Nanobody replacements against the toxin RelE

The target is the addiction module toxin RelE, from unclassified Acidobacteriota.

Target sequence: MTYNVIVRPEAEREIQEAFDWYEEQSEGLGLDFLRAADACLSVVQRNPSAFQSVHKQVRRALLRRFPYMLFYLVKEDTIIVLACFHVKRSPADWQRRV

Starting nanobody, numbered sequentially along the chain: QVQLVESGGGVVQPGRSLRLSCAASGSGFVINEMGWYRQAPGKQRELVASIRYANGRTNYADSVKGRFTISRDNSKNTMYLQMNSLKPEDTAVYYCYALVLPLLNLRNGEEYEYWGQGTQVTVSS

Predicted complex (target, then binder):
Amino acid sequence: MTYNVIVRPEAEREIQEAFDWYEEQSEGLGLDFLRAADACLSVVQRNPSAFQSVHKQVRRALLRRFPYMLFYLVKEDTIIVLACFHVKRSPADWQRRV
Amino acid sequence: QVQLVESGGGVVQPGRSLRLSCAASGSGFVINEMGWYRQAPGKQRELVASIRYANGRTNYADSVKGRFTISRDNSKNTMYLQMNSLKPEDTAVYYCYALVLPLLNLRNGEEYEYWGQGTQVTVSS
């Protein structure tokens, strides 16, 4: 069974912002960031319950190589990505999205 | 799916200005670049202006430098082309394009190219 993935608009914007920032630092680094995010989502799709629950039913998955985390919910056959935060950003900012 | 919607085209007299807008909608992607091509009757489609999202670097065709300005509104995924001092030679269908990267199944890092339907700009007396 393959889970569907929906990325909320707020999370897409955060991913776009991170992509832009890394690409501005060095050409190609934004693509490396996206590869890390894609790999993280692939792991989540294979086992959505593998990562730590951190608030209600929201789970947190850390990207490899980059100090960013994906926050997601699992509802039925769908993974809903709520946020993509730098590790130092306050959790309160995404908790209002639940 | 990415959808691009242009607006702002029309008929104007030489020397006047127009502002084109292109709104990108859809989900599951990041934008690397957006820009404008134009095609006049009987001519090949040509690049007018582009903007790279990461650093805001712009590129312009020589024929529009100093007259046209491309810009973006990051919070709304909207790109603009301010066209000043319009000439009859600027008459064309203007097409918005975007180069995007998917958020899912990003295997080879290949960019995907999307195009709008075009908006007519006519500069005549």
């Amino acid at each position: 069974m393959t889970y569907n993935v929906i990325v909320r608009p707020e999370a897409e914007r955060e991913i776009q912002e991170a992509f832009d920032w890394y690409e501005e630092q060095s050409e190609g680094l934004g693509l490396d960031f996206l590869r890390a995010a894609d790999a993280c989502l692939s792991v989540v799709q294979r086992n959505p319950s593998a990562f730590q629950s951190v608030h209600k039913q929201v789970r947190r998955a850390l990207l490899r190589r980059f100090p960013y985390m994906l926050f997601y919910l699992v509802k039925e056959d769908t993974i809903i990505v709520l946020a993509c935060f730098h590790v130092k950003r306050s959790p309160a900012d995404w908790q209002r999205r639940v | 799916q990415v959808q691009l919607v242009e607006s702002g085209g029309g008929v104007v007299q030489p020397g006047r200005s127009l502002r084109l807008s292109c709104a990108a909608s859809g989900s599951g992607f990041v934008i690397n670049e957006m820009g404008w091509y134009r095609q006049a009757p009987g001519k090949q489609r040509e690049l007018v202006a582009s903007i790279r999202y990461a650093n805001g670097r712009t590129n312009y065709a020589d024929s529009v430098k100093g007259r046209f300005t491309i810009s973006r509104d990051n919070s709304k995924n909207t790109m603009y082309l301010q066209m000043n001092s319009l000439k009859p030679e600027d008459t064309a269908v203007y097409y918005c394009y975007a180069l995007v990267l998917p958020l899912l199944n990003l295997r080879n890092g290949e960019e995907y190219e999307y195009w709008g339907q075009g908006t007519q700009v006519t500069v005549s007396s």

The structures and binding effects described here may be plausible, but all are computed and none is measured.

Would you kindly say whether tryptophan in place of the binder's Asn108 is predicted to improve on the starting design?

Result: No, a step backward. Either side chain at this CDR3 position only grazes target Arg35, and binder Leu106 loses its backbone hydrogen bond to target Asp38. The bulky ring may disturb the loop while adding nothing.

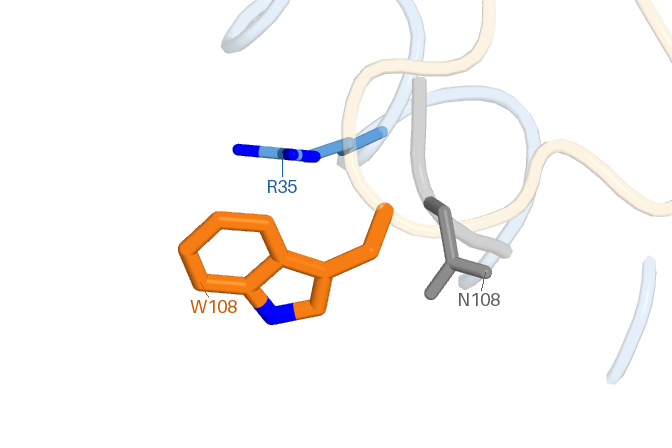
Tryptophan (new, orange) in place of Asn108 (old, gray), with target Arg35 (blue). Only one of the repeated predictions is pictured each time, with dashes for its possible hydrogen bonds; the text counts only contacts that most of the models share.

Hey, tryptophan in place of the binder's Tyr53: good idea or bad idea for binding?

Result: Good idea; predicted affinity rises, and this variant becomes the running best. Both rings at this CDR2 position merely brush target Gln16 and Asp20, so the contacts do not explain the gain.

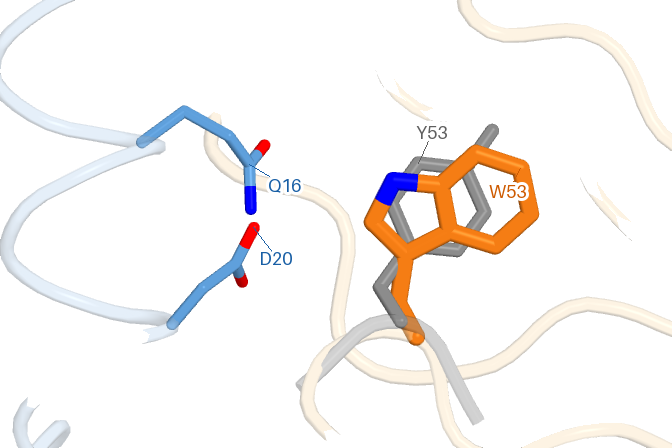
Tryptophan in place of Tyr53, with target Gln16 and Asp20.

Is leucine in place of the binder's Gly109 likely to harm binding?

Result: Yes, the prediction is far worse. This CDR3 glycine skims target Leu31 and Arg35. Leucine settles against Arg35, but binder Val30, Asn32 and Asn105 lose contacts with target Ile15, Phe19 and Asp38, respectively. The loop may need glycine's small size or flexibility.

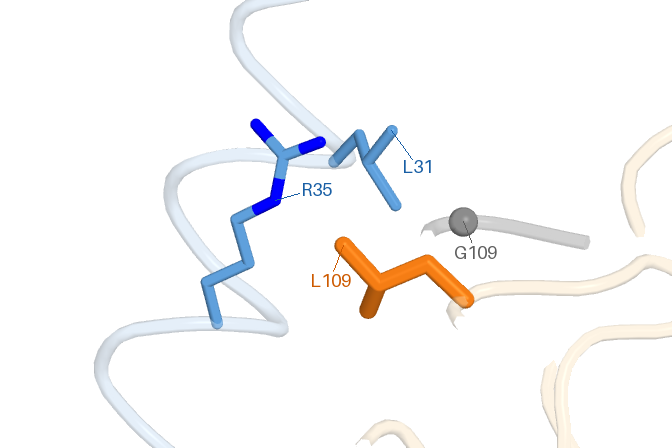
Leucine in place of Gly109, with target Leu31 and Arg35.

Are arginine in place of the binder's Gly28, threonine in place of Asn32 and aspartate in place of Asn105 predicted to improve on the running best?

Result: Yes, an improvement, and all three are carried forward. In CDR1, Arg28 keeps the backbone hydrogen bond to target Glu12 and lays its long side chain against Val7 on the target's strand, while Thr32 retains the contact with target Phe19. In CDR3, the backbone bond to target Asp38 passes from position 105 to Leu104. Binder Ser27 also bonds to Glu12. The wider coverage may help, but no replacement can be credited alone.

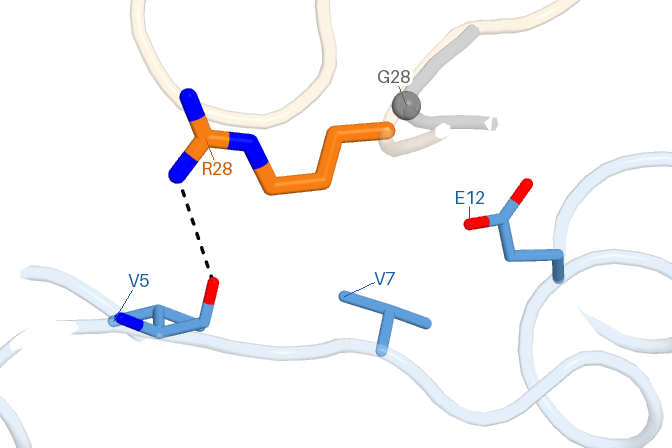
Arginine in place of Gly28, with target Val5, Val7 and Glu12.

Isoleucine in place of the binder's Pro102, proline in place of Glu111 and leucine in place of Glu113: good idea or bad idea?

Result: Good idea; computed affinity rises, making this the running best. Pro102 only grazed target Asp38, and none of the new CDR3 residues touches the target steadily. Binder Ser27 gains a hydrogen bond to the backbone of target Val7, while binder Val30 and Leu106 leave target Gln16 and Leu31. The benefit may be indirect, perhaps through loop shape.

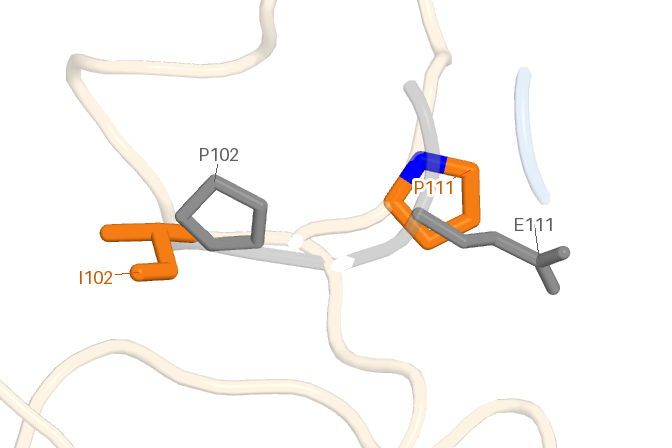
Isoleucine in place of Pro102 and proline in place of Glu111, with no target residue near enough to draw.

Are lysine in place of the binder's Arg28, proline in place of Ala54 and tyrosine in place of Leu101 likely to harm binding?

Result: No, likely neutral, so the running best stands. Lys28 still lies along target Val5 and Val7 but lacks arginine's hydrogen bond to the Val5 backbone. Pro54 in CDR2 adds target Phe19 to its contacts, and Tyr101 in CDR3 adds target Leu31, while binder Leu103 leaves target Leu34 and Ala37. Gains and losses may cancel.

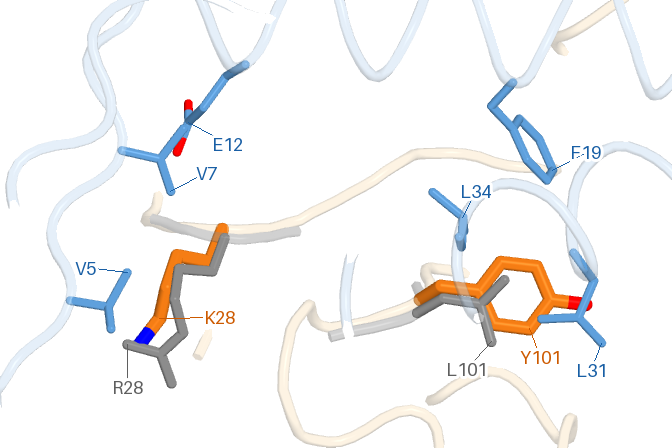
Lysine in place of Arg28 and tyrosine in place of Leu101, with target Val5, Val7, Glu12, Phe19, Leu31 and Leu34.

Could you tell me whether histidine in place of the binder's Asn55 is predicted to beat the running best?

Result: No, roughly equal, and it is not kept. Asparagine brushes target Glu24 from CDR2, and histidine brushes Glu23 as well. Such glancing contact seems to count for little, as does binder Trp53 slipping off target Gln16.

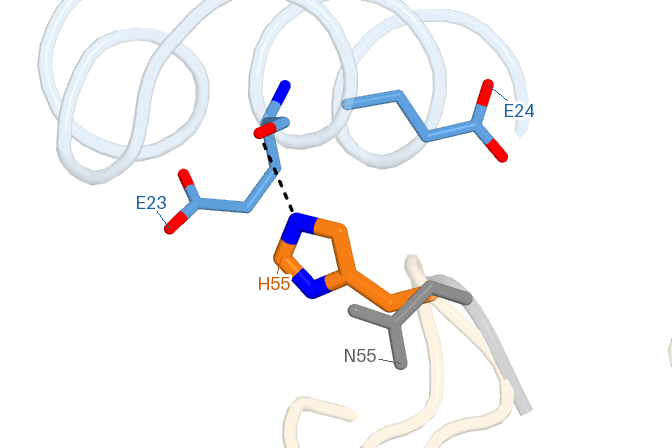
Histidine in place of Asn55, with target Glu23 and Glu24.

Hey, glutamine in place of the binder's Leu101: good or bad for binding?

Result: Neither, really. Predicted binding holds steady, and leucine stays. Leucine rests on target Phe19 and Leu34, glutamine on Leu31 and Leu34. Glutamine's methylene groups may supply enough nonpolar surface for this hydrophobic patch.

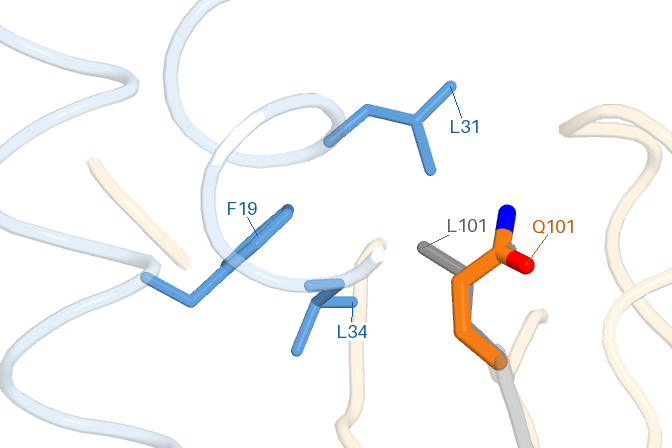
Glutamine in place of Leu101, with target Phe19, Leu31 and Leu34.

Is methionine in place of the binder's Val30 likely to be harmful to binding?

Result: Yes, likely harmful. Valine sits in CDR1 against target Phe19 and Leu34. Methionine keeps Leu34 and reaches Glu12, Ile15 and Gln16, but gives up Phe19, and binder Leu103 loses target Ile15. A compact side chain seems to fit better here, even though the longer one touches more.

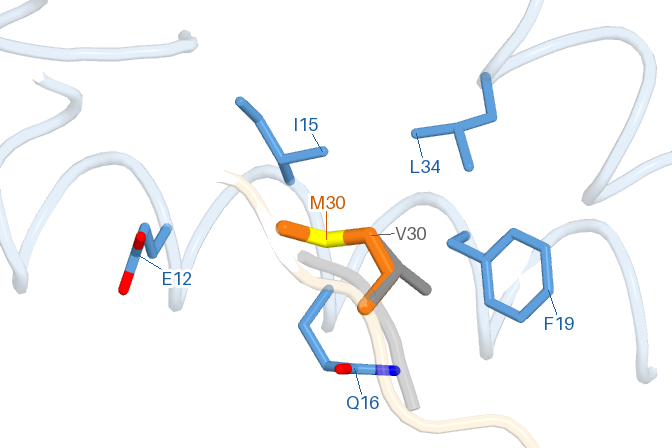
Methionine in place of Val30, with target Glu12, Ile15, Gln16, Phe19 and Leu34.

Would you kindly say whether methionine in place of the binder's Arg28, lysine in place of Arg52 and glutamate in place of Leu99 are predicted to improve on the running best?

Result: No, roughly equal, so none is kept. Positions 52 in CDR2 and 99 in CDR3 have no lasting target contact before or after. Met28 loses the hydrogen bond to target Val5 but still covers Val5 and Val7 and keeps its backbone bond to Glu12. A long, flexible chain may matter more here than positive charge.

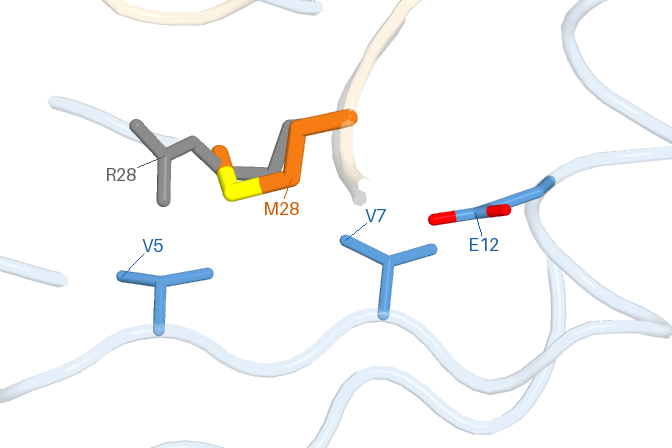
Methionine in place of Arg28, with target Val5, Val7 and Glu12.

Serine in place of the binder's Ile31, histidine in place of Trp53 and tyrosine in place of Leu103: good idea or bad idea?

Result: Bad idea; predicted binding drops. Ser31 in CDR1 preserves the backbone bond to target Gln16, and His53 adds hydrogen bonds to Gln16 and Asp20. In CDR3, Leu103 nestled among target Ile15, Leu34, Ala37, Asp38 and Leu41; tyrosine loses the last three and reaches Val7, while binder Arg28 leaves target Val5. The ring may suit this largely nonpolar hollow poorly, though its effect is not isolated.

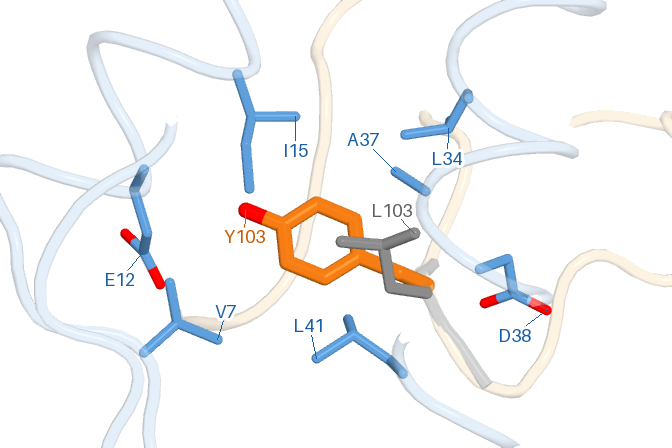
Tyrosine in place of Leu103, with target Val7, Glu12, Ile15, Leu34, Ala37, Asp38 and Leu41.

Are histidine in place of the binder's Ile31, serine in place of Trp53 and tyrosine in place of Leu104 likely to harm binding?

Result: Yes, likely harmful. His31 adds packing against target Gln16, and Ser53 trades its own packing there for hydrogen bonds to Gln16 and Asp20. Tyr104 in CDR3 keeps target Val5 and Leu41 and bonds to the Leu41 backbone, but leaves Ser42. Binder Arg28 and Leu103 lose packing on target Val5 and Ile15. The new polar bonds may not repay the lost packing, but the blame cannot be assigned to one replacement.

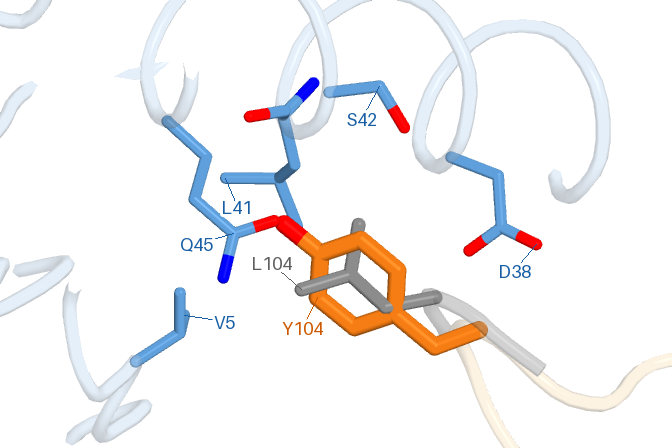
Tyrosine in place of Leu104, with target Val5, Asp38, Leu41, Ser42 and Gln45.

Please, is tyrosine in place of the binder's Arg28 predicted to be an improvement on the running best?

Result: No, a step backward. Tyrosine still covers target Val5 and Val7 but loses the hydrogen bond to Val5. The lysine and methionine variants lacked that bond without a net cost, so a likelier cause is the rigid ring unsettling its neighbors: binder Leu103 comes away from target Ile15 and Ala37.

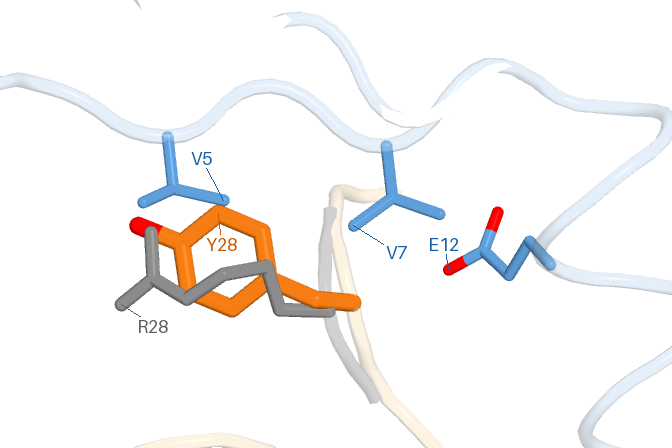
Tyrosine in place of Arg28, with target Val5, Val7 and Glu12.

Hey, phenylalanine in place of the binder's Arg28, tyrosine in place of Trp53 and glutamate in place of Pro111: good or bad for binding?

Result: Bad; modelled binding drops. Phe28 keeps target Val7 but loses Val5 and the backbone bond to Glu12. The other replacements restore starting residues, with Tyr53 only skimming target Gln16 and Asp20 and Glu111 making no steady contact. Binder Arg72 gains a salt bridge to Asp20, yet both the ring at 28 and the reversals could outweigh it.

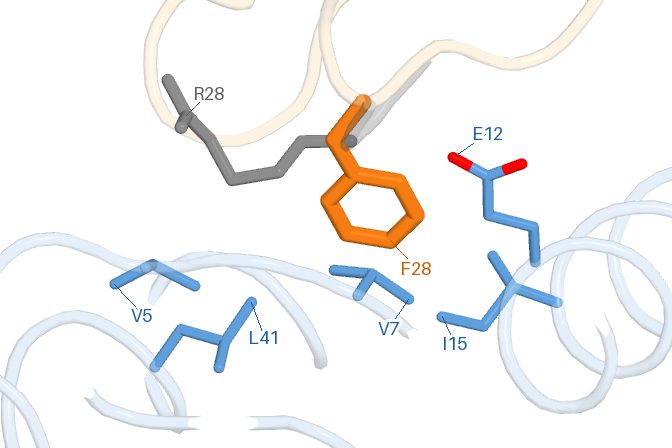
Phenylalanine in place of Arg28, with target Val5, Val7, Glu12, Ile15 and Leu41.

Is isoleucine in place of the binder's Leu106 likely to harm binding?

Result: No, likely neutral, and leucine stays. Isoleucine at this CDR3 position holds on to target Leu34 and Asp38 and gives up Arg35. A similarly sized aliphatic side chain appears sufficient against this helix.

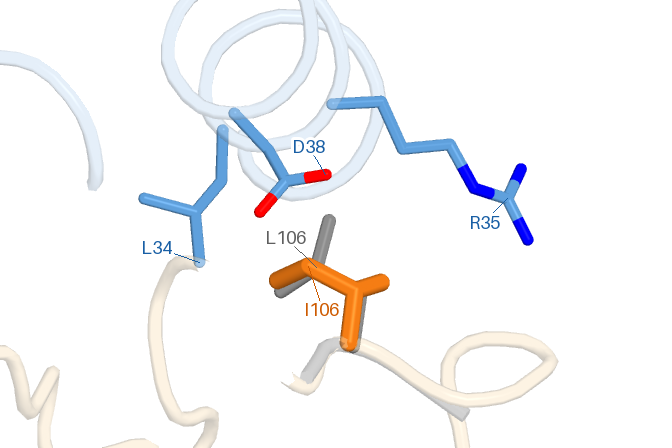
Isoleucine in place of Leu106, with target Leu34, Arg35 and Asp38.

Could you say whether lysine in place of the binder's Gly26, arginine in place of Ala54 and histidine in place of Leu106 are predicted to improve on the running best?

Result: No, a large step backward. Position 26 in CDR1 only grazes target Glu12 either way, and Arg54 forms salt bridges with target Glu23 and Glu24. His106, however, loses leucine's hold on target Leu34, Arg35 and Asp38, and binder Leu103 leaves target Ile15. Lost hydrophobic packing plausibly outweighs the charge pairs, though histidine is not tested alone.

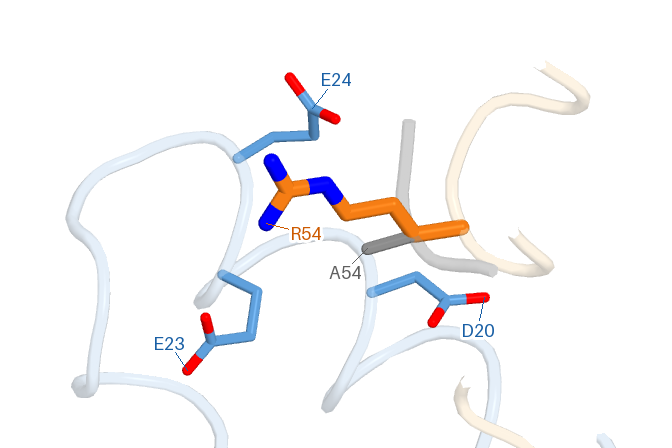
Arginine in place of Ala54, with target Asp20, Glu23 and Glu24.

Asparagine in place of the binder's Ser27, arginine in place of Leu104 and glycine in place of Asn108: good idea or bad idea?

Result: Neither, really. Predicted binding holds steady, and the running best is unchanged. Asn27 in CDR1 keeps the hydrogen bond to target Val7 but loses the one to Glu12. Arg104 gives up target Val5 while gaining a salt bridge to Asp38 and a hydrogen bond to Gln45, and the Gly108 backbone bonds to target Arg35. These exchanges may balance out.

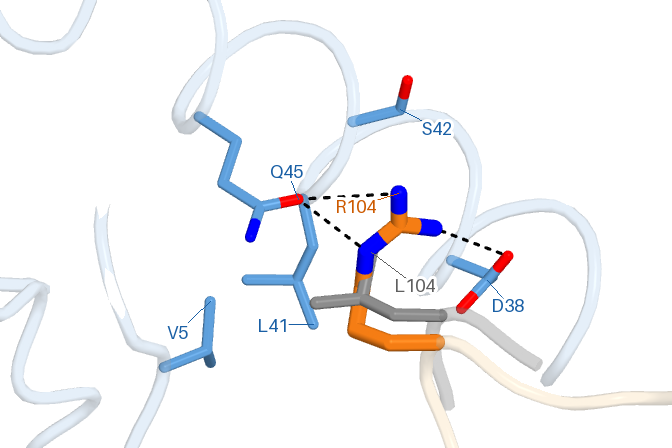
Arginine in place of Leu104, with target Val5, Asp38, Leu41, Ser42 and Gln45.

The best design overall carries Arg28, Thr32, Trp53, Ile102, Asp105, Pro111 and Leu113. It is predicted to bind far better than the start, with a confidently modelled interface.

Final sequence: QVQLVESGGGVVQPGRSLRLSCAASGSRFVITEMGWYRQAPGKQRELVASIRWANGRTNYADSVKGRFTISRDNSKNTMYLQMNSLKPEDTAVYYCYALVLILLDLRNGEPYLYWGQGTQVTVSS

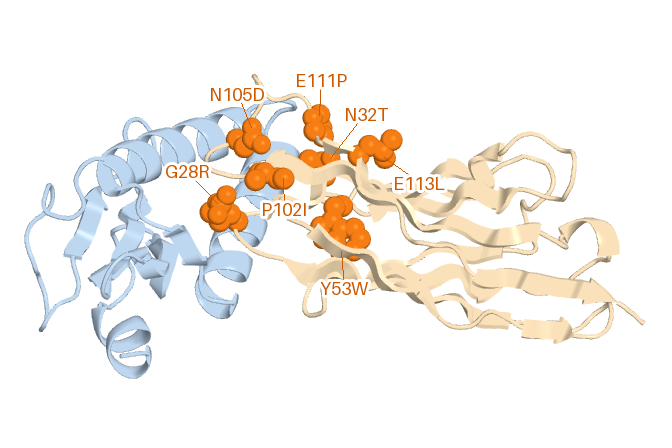
The final complex, with the target pale blue, the binder pale orange and side chains that differ from the start as orange spheres.

What does this target want from a binder? The predictions favor aliphatic side chains against its helices: compact Val30 on target Phe19 and Leu34, Leu103 among target Ile15, Leu34, Ala37 and Leu41, and leucine or isoleucine at 106 on target Leu34 and Asp38. Along target Val5 and Val7, they favor a long, flexible side chain at binder position 28, and near target Gln16, tryptophan at 53. Backbone hydrogen bonds from binder positions 28, 31 and 104 reach target Glu12, Gln16 and Asp38. Positions 55 and 101 appear tolerant, and 104 may accept arginine.

The predictions disfavor added bulk at binder positions 30, 108 and 109 and aromatic rings at 28, and, less certainly, rings at 103, 104 and 106. New salt bridges and hydrogen bonds do not rescue predicted binding in the variants that pull binder Leu103 off target Ile15.